# Reading a nanobody interface on a Bradyrhizobium lysozyme

The target is a lysozyme from an unclassified Bradyrhizobium, possibly just one domain of the protein. The site combines helices and loops, and offers aromatic rings, charged side chains and exposed backbone.

Target sequence: MPEIVNPALANAGAGPAAVPQPRSSQDAIDLIVREEDSSPEYYARHYTHFEWPLGASGPTVGIGYDCGYSTAAQIKSDWTGFVADDVVTALQRAAGLTGEAAHQWVRAHGGSVTITWNQAIAQFRAHELLKWEHIVSQHLPGSDKLNGDCFGAITSIAYNRGPSFDAPGPRYAEMRSIKAHVASGNLAAVPGDILSMRRLWPKGGDLWNRRVHEAALFTQGLRTAGIA

Starting nanobody (VHH): QVQLQESGGGLVQPGGSLRLSCAASGSIFFFDLAGWYRQAPGKQREPVAISPFFGPTKYAEPVKGRFTISRDNAQNKVYLQMNSLKPEDTAVYYCWLFRRGRRSQSWGQGTQVTVSS

Predicted structure:
Amino acid sequence: MPEIVNPALANAGAGPAAVPQPRSSQDAIDLIVREEDSSPEYYARHYTHFEWPLGASGPTVGIGYDCGYSTAAQIKSDWTGFVADDVVTALQRAAGLTGEAAHQWVRAHGGSVTITWNQAIAQFRAHELLKWEHIVSQHLPGSDKLNGDCFGAITSIAYNRGPSFDAPGPRYAEMRSIKAHVASGNLAAVPGDILSMRRLWPKGGDLWNRRVHEAALFTQGLRTAGIA
Amino acid sequence: QVQLQESGGGLVQPGGSLRLSCAASGSIFFFDLAGWYRQAPGKQREPVAISPFFGPTKYAEPVKGRFTISRDNAQNKVYLQMNSLKPEDTAVYYCWLFRRGRRSQSWGQGTQVTVSS
């Protein structure tokens, strides 16, 4: 029987230029990665090898890629073309390991791979980021009109709060407002919606500041588009 | 901090079923892993069913085929459907959420499940 052809798999070994590109701007990608507790400097010190991030986690590489919750075939699909083939093979050995077994395995084999920041970001852009962008597109009518800064700011919010644009109750009021404003084309109102979410977290805390950064990025996108 | 509250535990006959529910005070999309642990008397707390946001669910071997984890993201709930219950399933069951980037765990208070004739 013929296999379903994945374009990324059909072009194995071609490198990042042959894979789908994100809609989010580079500024948005930098924001998302930074807010998920990664920087090039921190990555270089902590994440170039396998790491075990506690609990029921598996061996983790790149930008939060948990091998324990992937199959060996999925790992091959996700990493081919971004790292050398022998690194792909080494990553596949981590497939399916979780919890304490993963902890002990990482202690024994954590150094079996080295993945640079640039390799990790290229893989993230082509796989995990696209999954979240797809989710946002499916839940946010009118989002196809947003430029990379605006779309990426919303994607950062969804990374943190989920695609909760229809969720009931007062905790999600601003998510519903964003949906309404994007759908109607009233994009100038969206930075205010984002800033209003700060009511949910202590002033100056990580999530409070994240809303400020996301609102600023959306506003930057509006200025680029000539709306603000 | 997300707060978790389990419900649905109780006393049940061998072969019976229970559905555990975990209500979260905030979005469960924030967490990379969601699931259930259990602790039987005299034993260490162990994972039972773990659902990643993306990827396949993992079940502990003794519960495969009998237990099913599911999520209701709109209601911020995680469920554990437990069928064909056995006396060895007797334990306190804990809801667990984990965010990898912050190394942050959230635990519920636990709900007792007792399987006894």

Numbering runs sequentially along each chain, without an antibody numbering scheme. The structures are computed, and every statement about binding is a prediction drawn from a modeled interface rather than a measurement.

At the outset, the binder's CDR1 lies by the target's Asn160, Pro163 and Tyr172. CDR2 reaches the target's Tyr69 and the helix carrying Trp132 and Ile135, while arginines in CDR3 pair with acidic target residues. Each variant changes the binder and is compared with the parent sequence, the best design up to that point.

## Arg99Lys in the starting sequence

What happens when this CDR3 arginine becomes a lysine?

Prediction: Binding is essentially unchanged. Either side chain forms a salt bridge with the target's Glu36. Lysine sheds the arginine's close approach to the like-charged target Arg210, and the binder's Arg103 gains a hydrogen bond to the backbone of target Trp52. These changes bring no clear advantage, so the parent sequence stays.

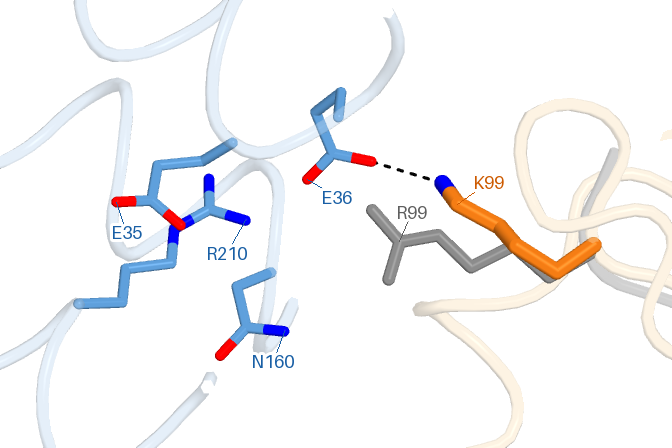
Arg99Lys near the target's Glu35, Glu36, Asn160 and Arg210, with the old side chain gray, the new one orange and target residues blue. Only one of the repeated predictions is pictured each time, with dashes for its possible hydrogen bonds; some don't hold up in repeat predictions, and the text doesn't count them.

## Phe29Val

How does the design respond to a small, branched side chain at this CDR1 position?

Prediction: The substitution is expected to destabilize the complex greatly. Phe29 rests against the target's Gly162 and Pro163, whereas the valine variant cannot be placed on the target with confidence. A flat ring suits glycine backbone and a proline ring, and valine may be too short to cover them. Phe29 is kept.

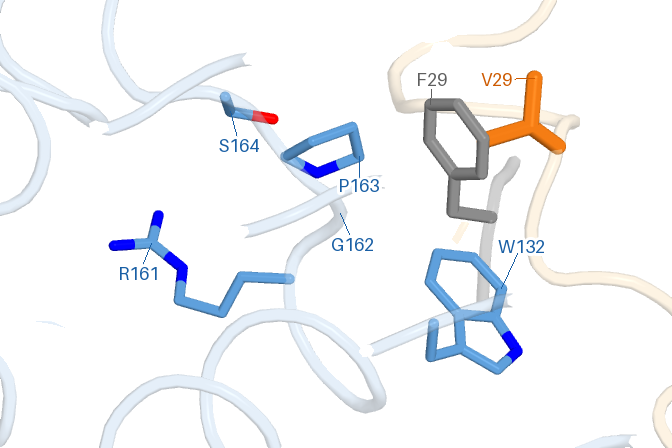
Phe29Val beside the target's Trp132 and the stretch from Arg161 to Ser164.

## Phe29Leu

And what of leucine, which is also aliphatic but reaches further?

Prediction: Computed binding is much weaker. Again no reliable binding arrangement emerges, so there are no new contacts to interpret. Both substitutions preserve hydrophobicity, which suggests that the ring's size or shape matters, either against the target's Gly162 and Pro163 or in supporting CDR1. The parent sequence stands.

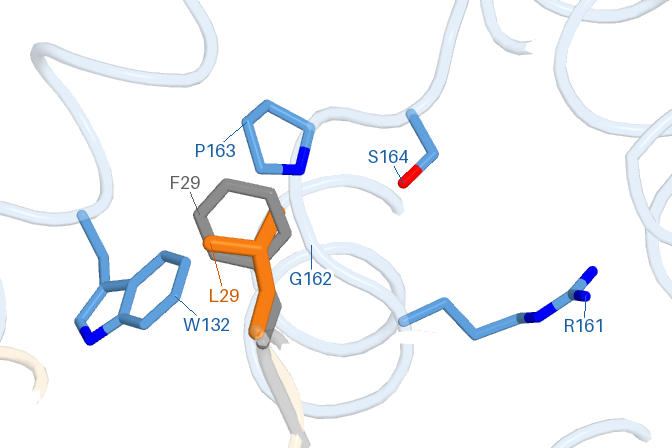
Phe29Leu, overlaid on the parent's pose, with the target's Trp132 and Arg161 to Ser164.

## Phe53Trp

What does a larger aromatic ring do at this CDR2 position?

Prediction: Modeled affinity rises. Phe53 lies against the target's Trp132 and Ile135; tryptophan keeps Trp132 and trades Ile135 for Pro163. The binder's Phe30 now also meets target Trp132, although binder Phe29 loses target Gly162 and binder Arg100 loses target Pro53.

The broader indole plausibly helps by spanning the helix and the neighboring loop, both of which present nonpolar rings. This variant becomes the parent sequence.

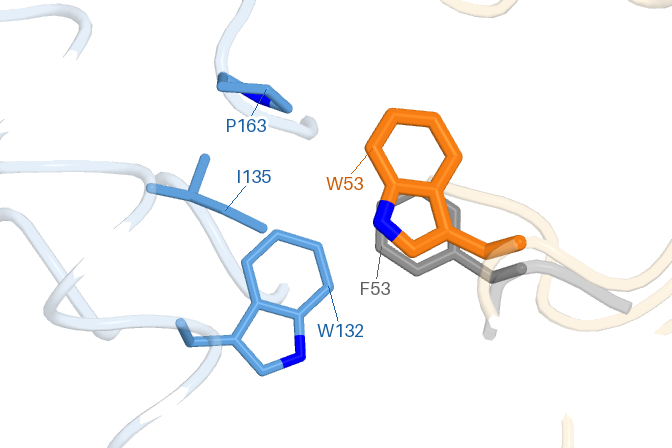
Phe53Trp among the target's Trp132, Ile135 and Pro163.

## Gly55Ser

What follows from giving this CDR2 glycine a small polar side chain?

Prediction: The change is expected to be very harmful. Gly55 only grazes the target's Tyr69, yet with serine the model finds no trustworthy pose. So slight a contact hardly explains the result. Glycine can adopt backbone angles that other residues resist, and the loop may depend on that. Gly55 remains.

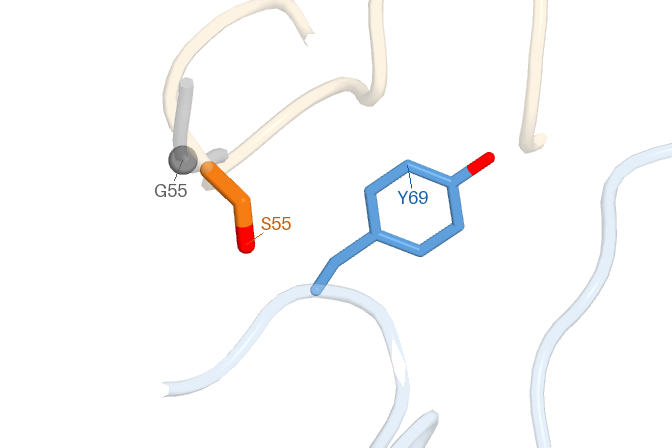
Gly55Ser next to the target's Tyr69.

## Phe54Leu

How does leucine compare with phenylalanine here in CDR2?

Prediction: Expected affinity falls sharply. Phe54 sits on the target's Trp132 and Ile135, but leucine contacts only Lys131. Elsewhere, the binder's Leu33 picks up target Ser57. The likely cost is the lost cover over the helix's hydrophobic face, which a broad ring supplies well. The parent sequence keeps Phe54.

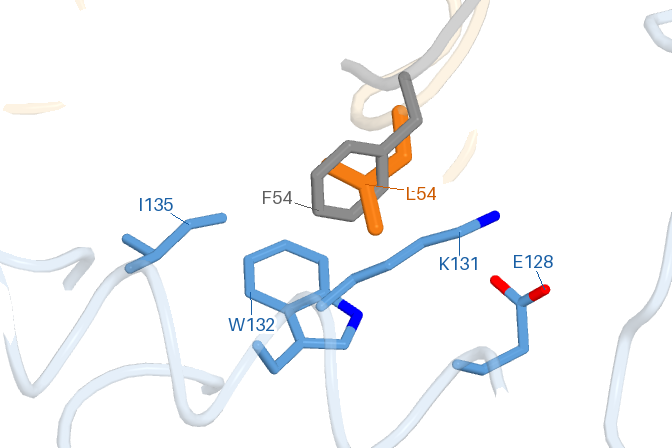
Phe54Leu against the target's Glu128, Lys131, Trp132 and Ile135.

## Phe31Pro

What is the effect of placing a proline in CDR1?

Prediction: Proline is expected to stabilize the complex. Neither residue at position 31 makes a lasting contact with the target, so the effect appears indirect. The binder's Phe30 gains target Pro163, and its Trp53 gains target Ile135. Less favorably, binder Asp32 comes close to the like-charged target Glu128.

Proline restricts the backbone and may hold CDR1 in a shape that seats the nearby rings better. The new parent sequence carries Phe31Pro + Phe53Trp.

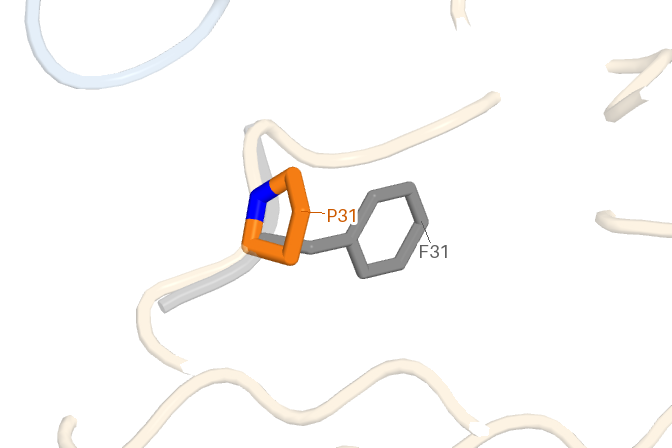
Phe31Pro, with no target residue near enough to be drawn.

## Phe30Tyr

What difference does a hydroxyl make on this CDR1 ring?

Prediction: Modeled binding is reduced. Both rings lie against the target's Trp132, Arg161, Gly162 and Pro163, and both residues form a backbone-to-backbone hydrogen bond with target Asn160. Binder Asp32 even moves away from target Glu128. The contacts therefore leave the loss unexplained, though a hydroxyl with no partner could be costly to bury. Phe30 is retained.

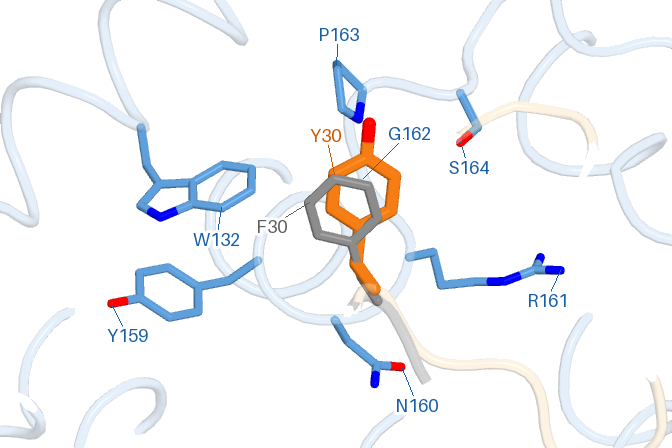
Phe30Tyr with the target's Trp132 and the segment from Tyr159 to Ser164.

## Arg99Lys in the Phe31Pro + Phe53Trp background

How does this CDR3 lysine fare in the current parent sequence?

Prediction: Computed binding is stronger. Arg99 now has both the salt bridge with target Glu36 and a hydrogen bond to the backbone of target Tyr159, and lysine preserves them. The binder's Asp32 no longer sits near target Glu128, while its Arg102 loses a hydrogen bond to the backbone of target Glu35.

Relief of charge repulsion may contribute, but the same relief accompanies the weaker predicted binding of Phe30Tyr, so the cause is uncertain. Since Arg99Lys is neutral in the starting sequence, its value seems to depend on background. Lys99 joins the parent sequence.

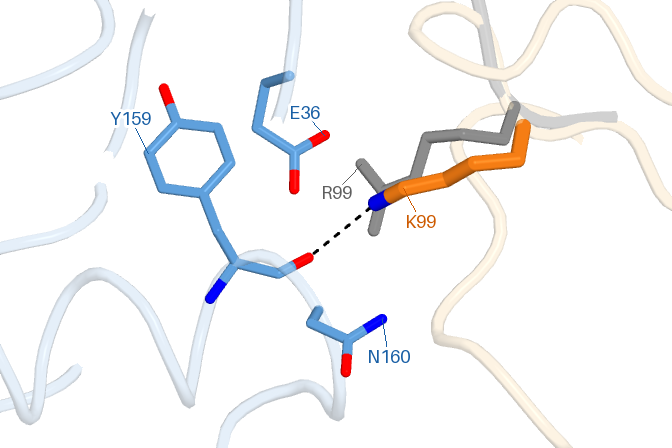
Arg99Lys with the target's Glu36, Tyr159 and Asn160.

## Ile28Asp

What comes of exchanging a hydrophobic CDR1 residue for an acidic one?

Prediction: The exchange is expected to be harmless, without being helpful. Ile28 leans on the target's Arg171. Aspartate forms a salt bridge with it, hydrogen bonds to target Trp201, touches target Leu207, and bonds through its backbone to target Asn160. Binder Arg102 regains the backbone of target Glu35, while framework Ala74 loses target Ala167.

A richer set of contacts need not raise affinity, perhaps because stripping water from a carboxylate costs about as much as its new bonds return. Ile28 stays.

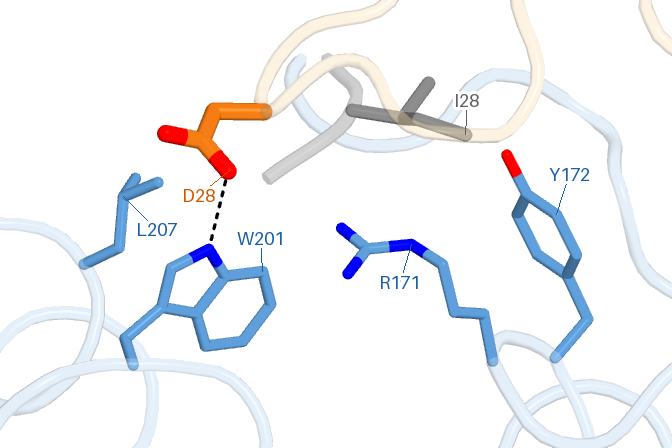
Ile28Asp near the target's Arg171, Tyr172, Trp201 and Leu207.

## Gly55Ile

How does a bulky hydrophobic residue behave in place of the CDR2 glycine?

Prediction: Modeled affinity drops steeply. Isoleucine does settle against the target's Tyr69, which glycine only brushes, so the added contact cannot account for the outcome. With polar serine and nonpolar isoleucine both doing badly, the simplest inference is that the loop needs glycine's backbone freedom or small size. The parent sequence is unaltered.

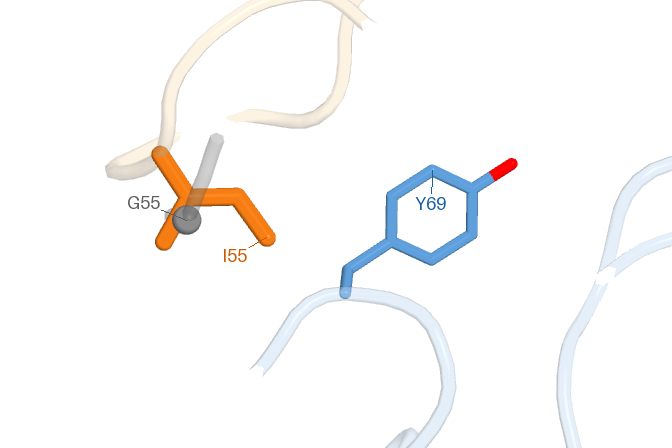
Gly55Ile beside the target's Tyr69.

## Pro56Ala

What happens when the adjacent CDR2 proline becomes alanine?

Prediction: Expected binding is about the same. In this background both residues make only glancing contact with the target's Tyr69. The proline ring therefore seems dispensable here, both for packing and for shaping the loop. With nothing gained, Pro56 remains.

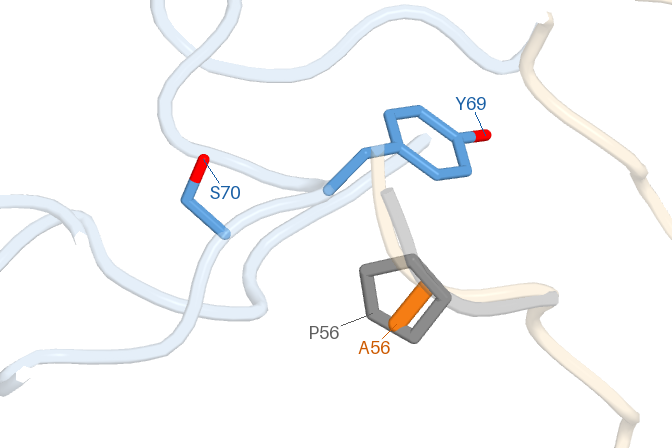
Pro56Ala near the target's Tyr69 and Ser70.

## Phe98Tyr

What does an added hydroxyl do on this CDR3 ring?

Prediction: The complex is expected to be strongly destabilized. Phe98 stacks against the target's Pro53; tyrosine keeps that contact and adds a hydrogen bond to the same residue's backbone. However, binder Asp32 again approaches target Glu128.

That repulsion is also present in the favorable Phe31Pro variant, so it is unlikely to be the whole explanation. Accommodating the hydroxyl may strain the fit. Phe98 is kept.

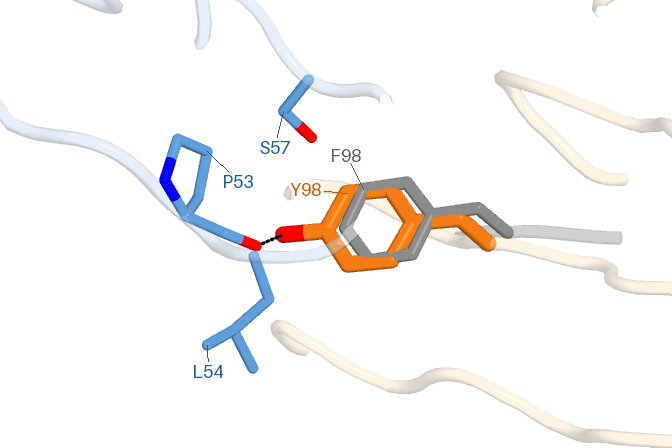
Phe98Tyr with the target's Pro53, Leu54 and Ser57.

## Lys58Leu

How does the design take to an uncharged side chain at this CDR2 position?

Prediction: Computed binding is weaker. Lys58 lies along the target's Tyr69. Leucine keeps that contact and adds target Thr98, but binder Arg100 loses target Gly64. A long, flexible chain with a charged tip may suit the edge of the interface better, though the contacts do not settle the reason. Lys58 stays.

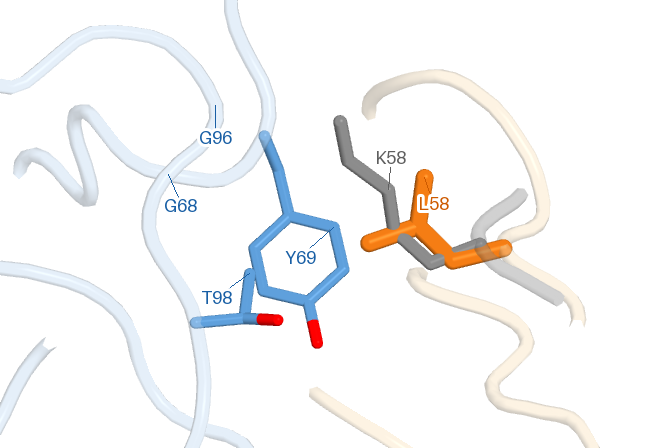
Lys58Leu with the target's Gly68, Tyr69, Gly96 and Thr98.

## Phe31Pro + Phe53Trp + Arg99Lys

The best design carries these three substitutions. Its predicted binding is far stronger than that of the starting nanobody, and its interface is modeled with confidence.

Final sequence: QVQLQESGGGLVQPGGSLRLSCAASGSIFFPDLAGWYRQAPGKQREPVAISPWFGPTKYAEPVKGRFTISRDNAQNKVYLQMNSLKPEDTAVYYCWLFKRGRRSQSWGQGTQVTVSS

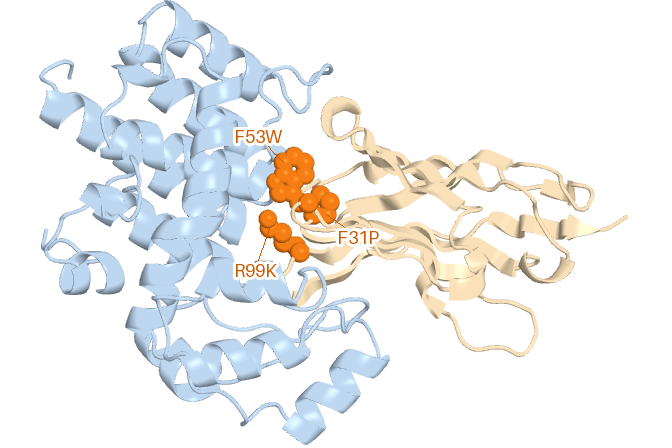
The final complex, with the target pale blue, the binder pale orange and the side chains that differ from the start as orange spheres.

## What this target wants from a binder

The predictions favor aromatic cover over the target's Trp132, Ile135 and the loop around Pro163, supplied by the binder's Phe30, Trp53 and Phe54. They also favor binder Phe98 against target Pro53. The binder's Leu33, Ile50, Pro52 and Lys58 gather around target Tyr69, and of these only Lys58 is tested.

In CDR3, the modeled interface pairs positive side chains with the target's acids: binder Lys99 with Glu36, Arg100 with Asp66, Arg102 with Asp206 and Arg103 with Glu51. Loop shape appears to matter too, since the predictions favor proline at binder position 31 and glycine at 55 despite little or no direct contact.

Binder positions 28 and 56 tolerate the alternatives tried. The predictions argue against aliphatic replacements for Phe29 or Phe54, hydroxyls on Phe30 or Phe98, a side chain at position 55, and leucine at 58.